Designing a small helical binder for ribosomal protein uL22

A protein surface that sets exposed hydrocarbon beside a cluster of positive charges poses a double problem. A partner must cover the nonpolar part closely, and it must also compensate any charged or polar group that it takes out of water. The site considered here, on large ribosomal subunit protein uL22 from the Microgenomates group, is such a surface.

Target sequence: MEVIAKSKYIRLSQKKLNLVAGVIRGLTVTEAEKILAYLNKRGSRFLLLVLKQAKANAIKNFDLQEKSLKIKSLVVTKGPSYKRGRPISRGQWHPILKRTSHVTMILSGEERKEKEEDKDNKEKKEIKERKEKKNHGTKS

Starting binder: NEEAEILERLMYAALREFFELLNRIDDDDDDGDEEDDELIAKAERILRRYRAYLKLYREAKAQ

Here is the predicted structure of the unmutated complex.
């Protein structure tokens, strides 16, 4: 199904953040994580954080299979700009516009309906195998 | 198959070129995008090429 993650007020312009977003659109979560972790850019670090939040929510709250997770949608919009100054010489002040962006990420994946059942079965199988081993060693 | 291997190499070559351009674009937010607009446009064209190769690669692997 679908899981939404949002992050607002990211300190990077929409254009620059959207370039990094573009390389991971349509990829699986596993593929995207590898690319974002490899890149040493602020945009990749911001997107990796959002991706990890979305992945954790998908697995923990919606019980989706990690391997089935894909980036269905990744939208980067402009956020507010903040004015700052940088002194460059005595008596002068250069205005600097600090840009921000908002990100909305939607993951899609397949539900894992068997996770709890699989754990119980593994425990029962391990116990059963121990008992069968003991029985074979004492017979005949 | 050979087609998927060729497409994979083209795909990664485009991606490497994209990353090289990305590293030349300033990673700050204080100068805006105007100085980087030409680099951004070039990177966007390369990214479209990467996505095209990725699509073809996935189609080749599905066969």

On the target, L19, V23, I35, Y38 and L39 form a helical, largely nonpolar patch, with the basic K15, K16, K41 and R42 alongside. The 63-residue binder meets them with two helices joined by an aspartate-rich loop. Each round applies several substitutions to the running best and is compared with it. All structures and binding changes described here come from a model's predictions of each variant's interface, not from measurement.

Round 1 introduces F19R/G32E/Y50W/R51Q, which is computed to be favorable. Binder R19 still lies against target Y38 and L39, trading the phenylalanine's contact with I35 for a hydrogen bond to the Y38 backbone. Where the binder's tyrosine only grazed the target, W50 covers V23 and I35 and hydrogen-bonds to the V23 backbone. Binder E32 gains a salt bridge to target R99, and Q51 removes a positive charge near target R25 while bonding to the backbone of G22 and R25. Any of these could contribute, and all four pass into the running best.

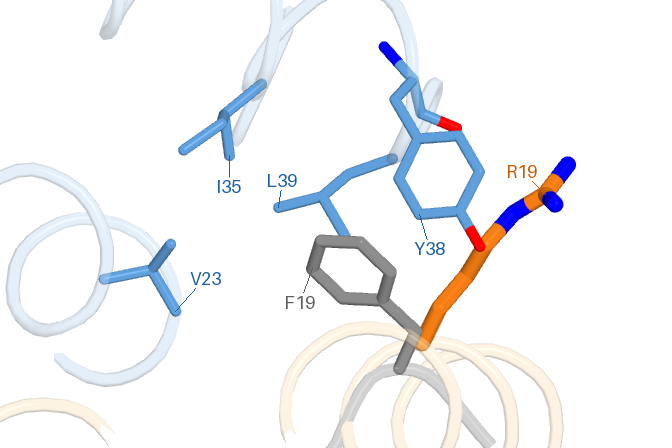
F19R beside target V23, I35, Y38 and L39, with the old side chain in gray, the new one in orange and target residues in blue. Dashes in these pictures mark polar contacts in a single prediction; only those that persist from model to model count as bonds in the text.

Round 2 tries R16I/I40S/E44V/R58N, with no appreciable change in predicted binding. Binder position 58 gives up a salt bridge to target E31 and a hydrogen bond to the G26 backbone, while S40 only skims target L19, which the isoleucine rested against. Positions 16 and 44 stay marginal. The lost polar links may be worth little because water competes for them. The running best is unchanged.

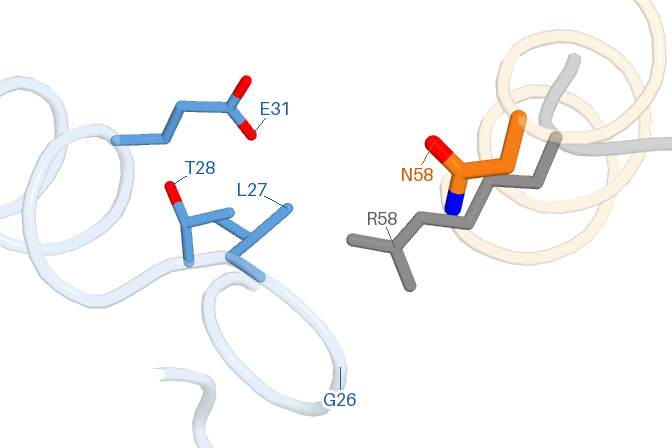
R58N with target G26, L27, T28 and E31.

In round 3, E8G/M11A/N23M is predicted to be harmless but no improvement, and is not kept. Binder positions 8 and 11 make no lasting contact before or after. M23 leans on target K41 more than the asparagine did, while small contacts elsewhere, including binder L54 with target L27, fall away.

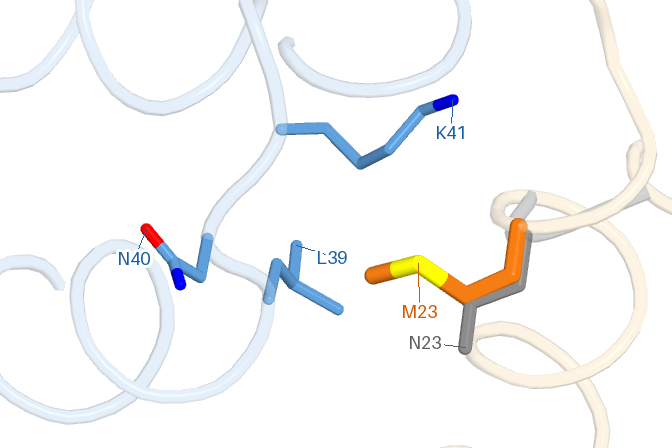
N23M with target L39, N40 and K41.

The round 4 variant, L22M/N23Q/E32D/W50F, is predicted to bind worse and is set aside. Binder F50 keeps target V23 but neither reaches I35 nor has the indole NH to donate a hydrogen bond. The shorter D32 loses target R99, and M22 loses target L39, although Q23 gains a bond to that residue's backbone. Shrinking the tryptophan is a plausible cause, but it is not tested alone.

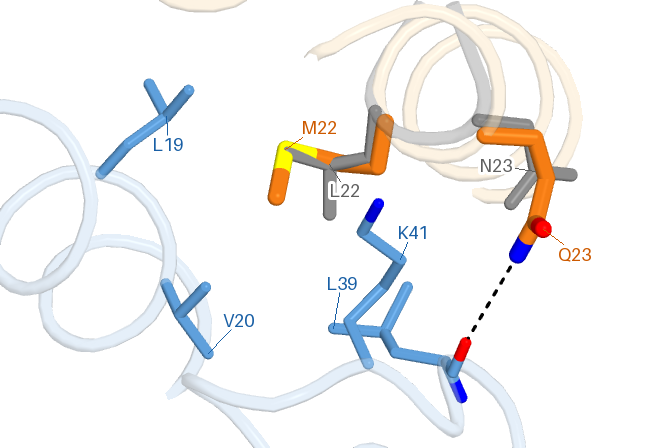
L22M and N23Q with target L19, V20, L39 and K41.

Round 5 combines R19K/L22M/R58N and leaves the expected affinity about level, so the running best stands. Binder K19 reproduces the arginine's contacts with target Y38 and L39, as suits another long chain ending in a hydrogen-bond donor. M22 again loses target L39 and N58 again loses target E31. This suggests that L22M alone does not account for the previous round.

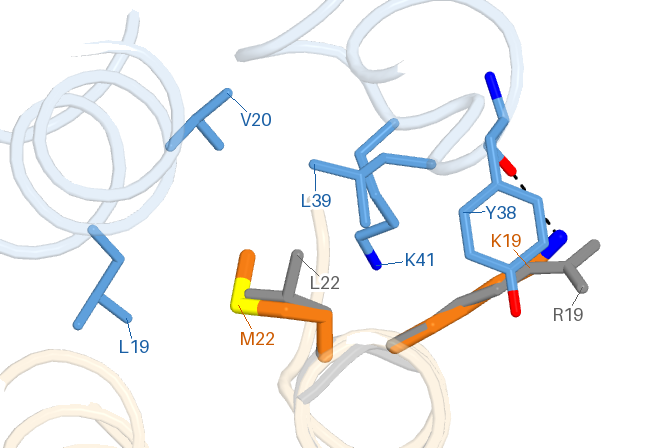
L22M and R19K with target L19, V20, Y38, L39 and K41.

R16Y/R19K/E32R/R58A, in round 6, is computed to be neutral and is not adopted. Binder Y16 remains on the fringe of target Y38, and K19 again stands in for arginine. Reversing the charge at binder position 32 removes the salt bridge to target R99, and A58 cannot reach target E31. Neither ion pair appears essential.

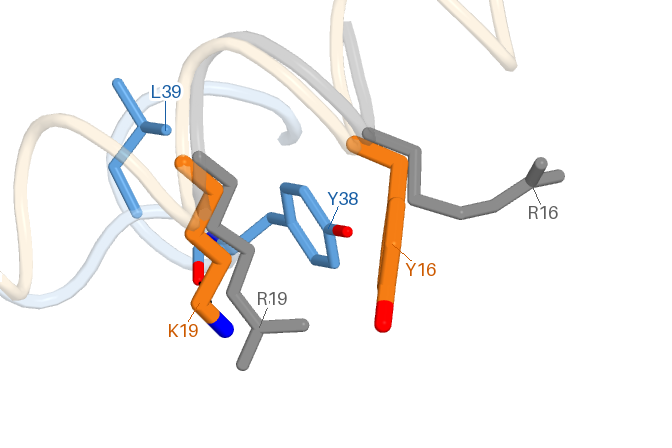
R19K and R16Y with target Y38 and L39.

Round 7 makes D27F/D29E/L47K/R58H, a set expected to reduce affinity. Binder F27 spreads over target L12, K16 and V20 but forfeits the salt bridge to K41. Binder K47 loses target L19 and puts a positive charge near target R25, while E29 and H58 hold no contact. The added nonpolar surface may not repay the poorer charge matching, and the set is dropped.

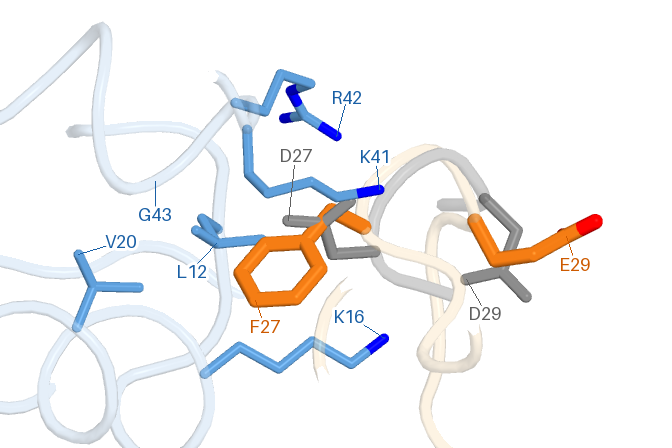
D27F and D29E with target L12, K16, V20, K41, R42 and G43.

Round 8 brings L22M/N23M/D36M/I40L, and the result is predicted to be helpful. Binder M36 replaces a salt bridge to target K16 with nonpolar contact, which a lysine's methylene chain can accept. L40 shifts from target L19 to K15, M22 keeps its backbone bond to target K41 but leaves L19 and L39, and M23 stays peripheral. In the loop, binder D28 now pairs with target R42, and D29 and D30 form backbone-mediated bonds to target K16 and R99. Since L22M and N23M each appeared in neutral sets, positions 36 and 40 are the likelier sources of the gain. All four substitutions are carried forward.

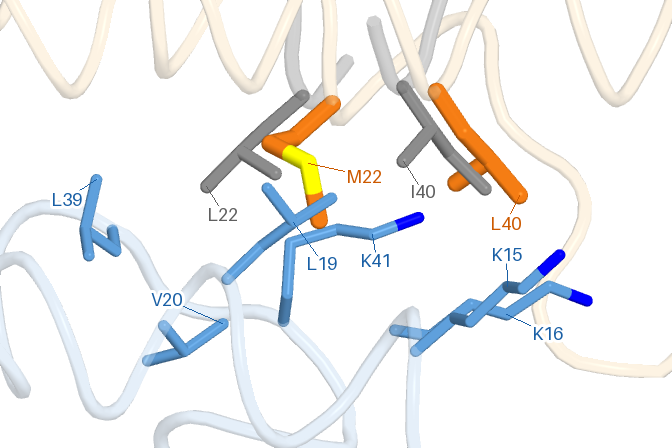
L22M and I40L with target K15, K16, L19, V20, L39 and K41.

With D28N/D30A/D31T/L40W in round 9, the binder is predicted to bind far worse. N28 loses the salt bridge to target R42, and A30 loses links to target R11, K16 and R99. Position 31 has no contact in either form. The bulky W40 touches target K15, K16 and L19, yet the backbone bonds from binder M22 and I25 to target K41 disappear. Removing three negative charges, adding bulk, or both may dislodge the loop. The running best is retained.

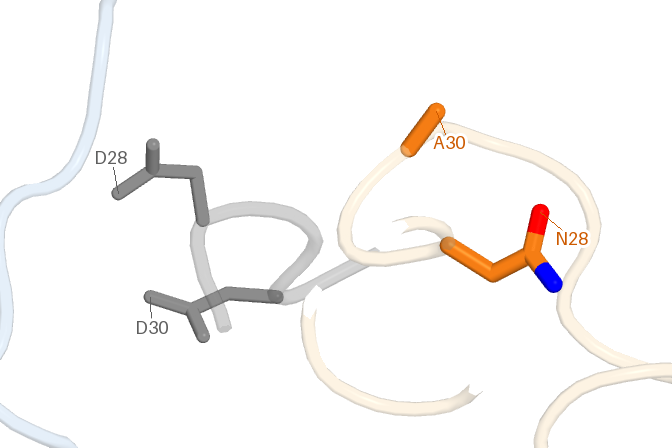
D30A and D28N, with the old binder laid onto the new pose and no target residue near enough to draw.

Round 10 tests F18Y/L40A/L47Q/Q51M, which is computed to be strongly unfavorable and is discarded. Binder Y18 gains a hydrogen bond to the target L19 backbone but loses L39. Q47 withdraws from target L19 and V23, A40 exchanges target K15 for L19, and M51 cannot maintain the bond to target G22. Placing two polar groups at the nonpolar patch, with less of it covered, is a reasonable explanation.

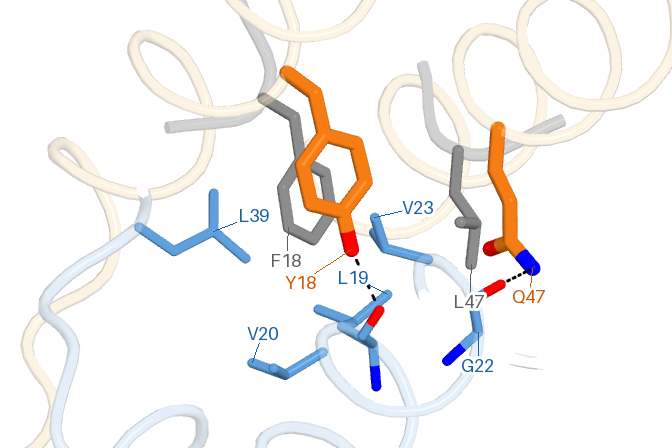
F18Y and L47Q with target L19, V20, G22, V23 and L39.

In round 11, E2P/D29A/D37K is expected to enhance affinity, and it becomes the running best. The substituted side chains explain little directly: binder P2 and K37 have no persistent target contact, and A29 keeps the backbone bond to target K16 that aspartate made. Around them, however, binder D31 gains a hydrogen bond to target S13 and a salt bridge to K16, and D27 bonds to K16 through its backbone, while D30 releases target R11. Thinning the crowded negative charge may let the loop settle differently.

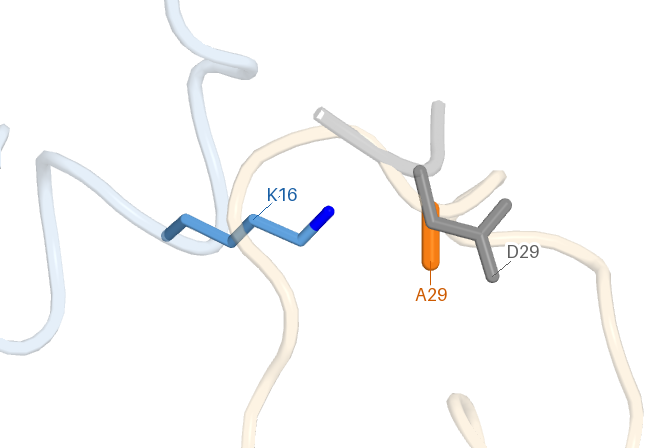
D29A with target K16.

Round 12, D26P/Q51R/R58E, makes no real difference to predicted binding and is not carried forward. Binder P26 loses a backbone bond to target K16, and E58 loses the salt bridge to target E31. R51 keeps the bond to the target G22 backbone and adds one to that of R25, so gains and losses may cancel.

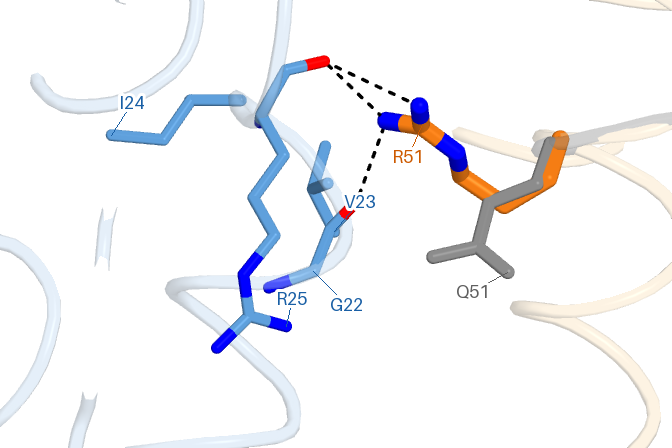
Q51R with target G22, V23, I24 and R25.

Round 13 applies D27E/D31E/A43S, which is predicted to be harmful. Binder E27 gives up the salt bridge to target K41 for bonds to the backbone of R42 and G43. E31 of the binder keeps target S13 but pairs with R99 instead of K16, and S43 brings a hydroxyl to target L19, where alanine sat. Charge is conserved, so the reach of the carboxylates or the added polarity may be responsible. The running best stays.

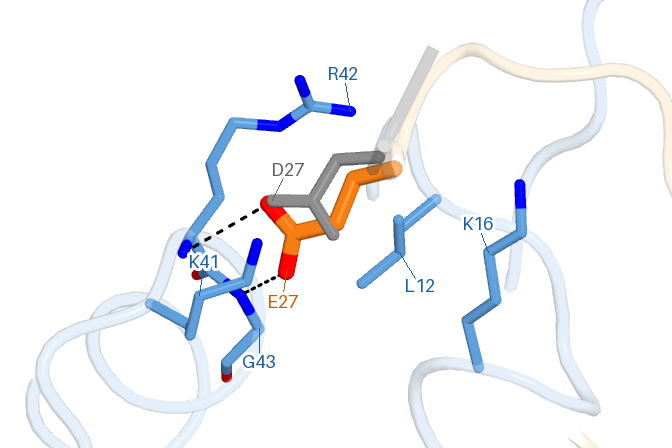
D27E with target L12, K16, K41, R42 and G43.

For L15M/M22R/D31E/L47K in round 14, the model predicts a large loss of affinity, and nothing is kept. Binder M15 adds contact with target L39, and R22 reaches target V20 and S44. But glutamate at binder position 31 again abandons target K16, and K47 sets a charge on the L19, G22 and V23 surface that leucine covered. Nearby, binder W50 loses its bond to target V23. Two new cations facing an already basic site could well outweigh the extra contacts.

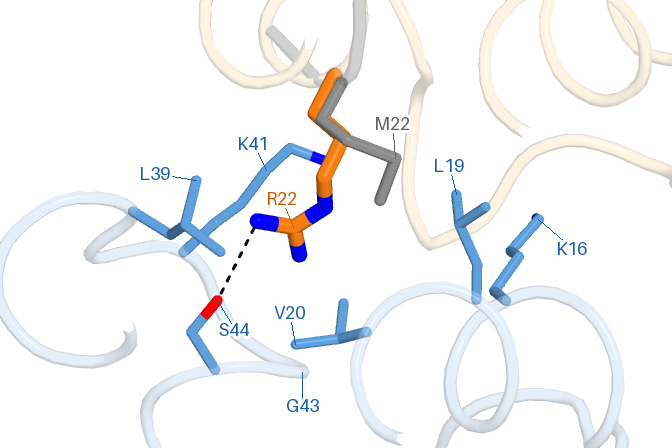
M22R with target K16, L19, V20, L39, K41, G43 and S44.

Round 15 examines L15M/R16D/A29R/D31Y, and the combination is computed to be unfavorable. Binder M15 extends to target V23 and L39, D16 hydrogen-bonds to target Y38, and R29 preserves the backbone bond to target K16. Y31, however, makes none of the aspartate's contacts with target S13, K15 and K16, which may be the deciding loss. The running best is again unchanged.

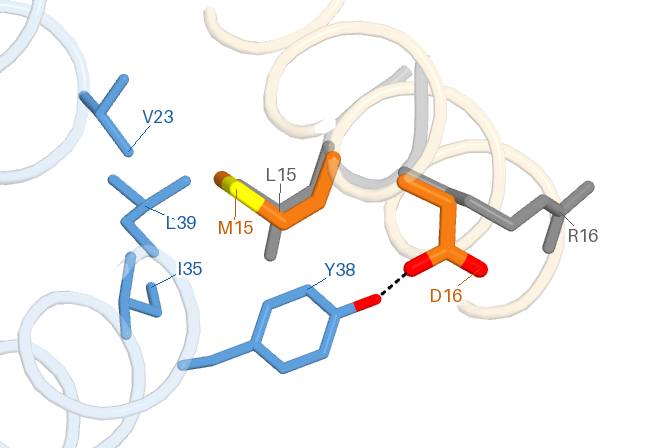
L15M and R16D with target V23, I35, Y38 and L39.

E17D/M23Q/I25V, in round 16, is predicted to be harmless, with no gain to carry forward. Binder position 17 remains out of contact, and Q23 adds a bond to the target L39 backbone. V25 retains both of the isoleucine's interactions, with target K16 and K41, so the missing carbon seems dispensable.

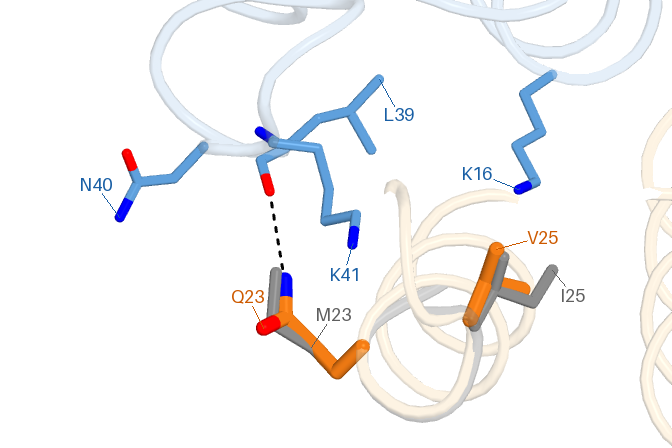
I25V and M23Q with target K16, L39, N40 and K41.

Round 17 introduces D30A/D31A/L47I/R58M, which is expected to reduce affinity sharply and is dropped. Binder A31 loses target S13, K15 and K16, and A30 loses a faint contact with target R99. I47, branched closer to its backbone than leucine, no longer reaches target L19. M58 loses target E31, a loss tolerated earlier, so the loop and position 47 are the stronger suspects.

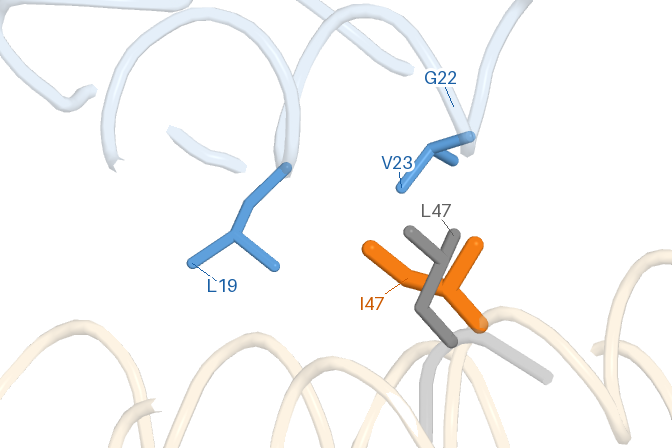
L47I with target L19, G22 and V23.

The round 18 variant, L15I/D31A/L40F, is predicted to bind much worse and is not kept. Binder I15 adds target V23, and F40 presses more fully on target K15, K16 and L19, but A31 again lacks the aspartate's interactions and M36 loses target K16. The missing carboxylate is a likely cause, although crowding by the phenylalanine cannot be excluded.

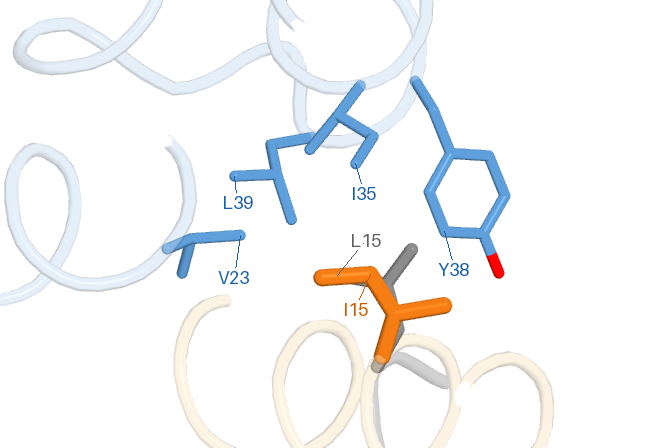
L15I with target V23, I35, Y38 and L39.

The best design overall is that of round 11, which accumulates F19R/G32E/Y50W/R51Q, L22M/N23M/D36M/I40L and E2P/D29A/D37K. It is predicted to bind far better than the start, and the model is confident of its interface.

Final binder: NPEAEILERLMYAALREFRELMMRIDDDADDEDEEMKELLAKAERILRRWQAYLKLYREAKAQ

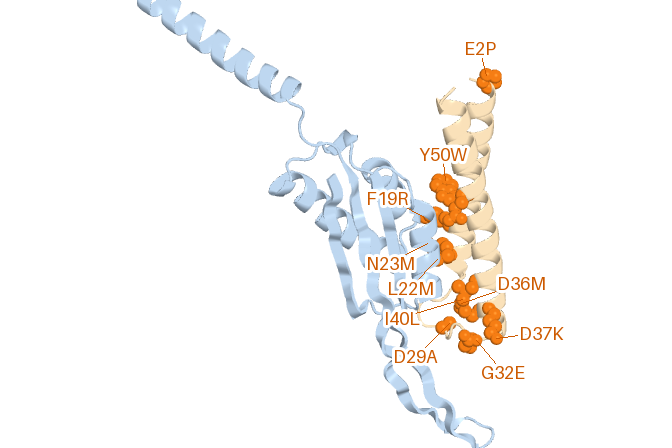
The final complex, with the target in pale blue, the binder in pale orange and side chains that differ from the start as orange spheres.

The predictions favor close nonpolar cover of the target's L19, V23, I35, Y38 and L39, supplied by binder L15, F18, A43, L47 and W50. Every set that replaces L47, even with isoleucine, is computed to be unfavorable. Around this core, they favor donors to the target's backbone: tryptophan at binder position 50, arginine or lysine at 19, and glutamine or arginine at 51.

At the basic edge, they favor well-placed aspartates over sheer negative charge. Binder D27 pairs with target K41, D28 with R42, and D31 with S13 and K16, while the backbone of binder positions 22 to 29 grips K41 and K16 and M36 lies along K16. Binder positions 16, 23, 32 and 58 appear permissive. Since substitutions always come in groups, these assignments are inferences, but the predictions weigh against lengthening or removing D27 and D31, placing an aromatic ring at position 40, and bringing polar or positive side chains onto the nonpolar patch at position 47.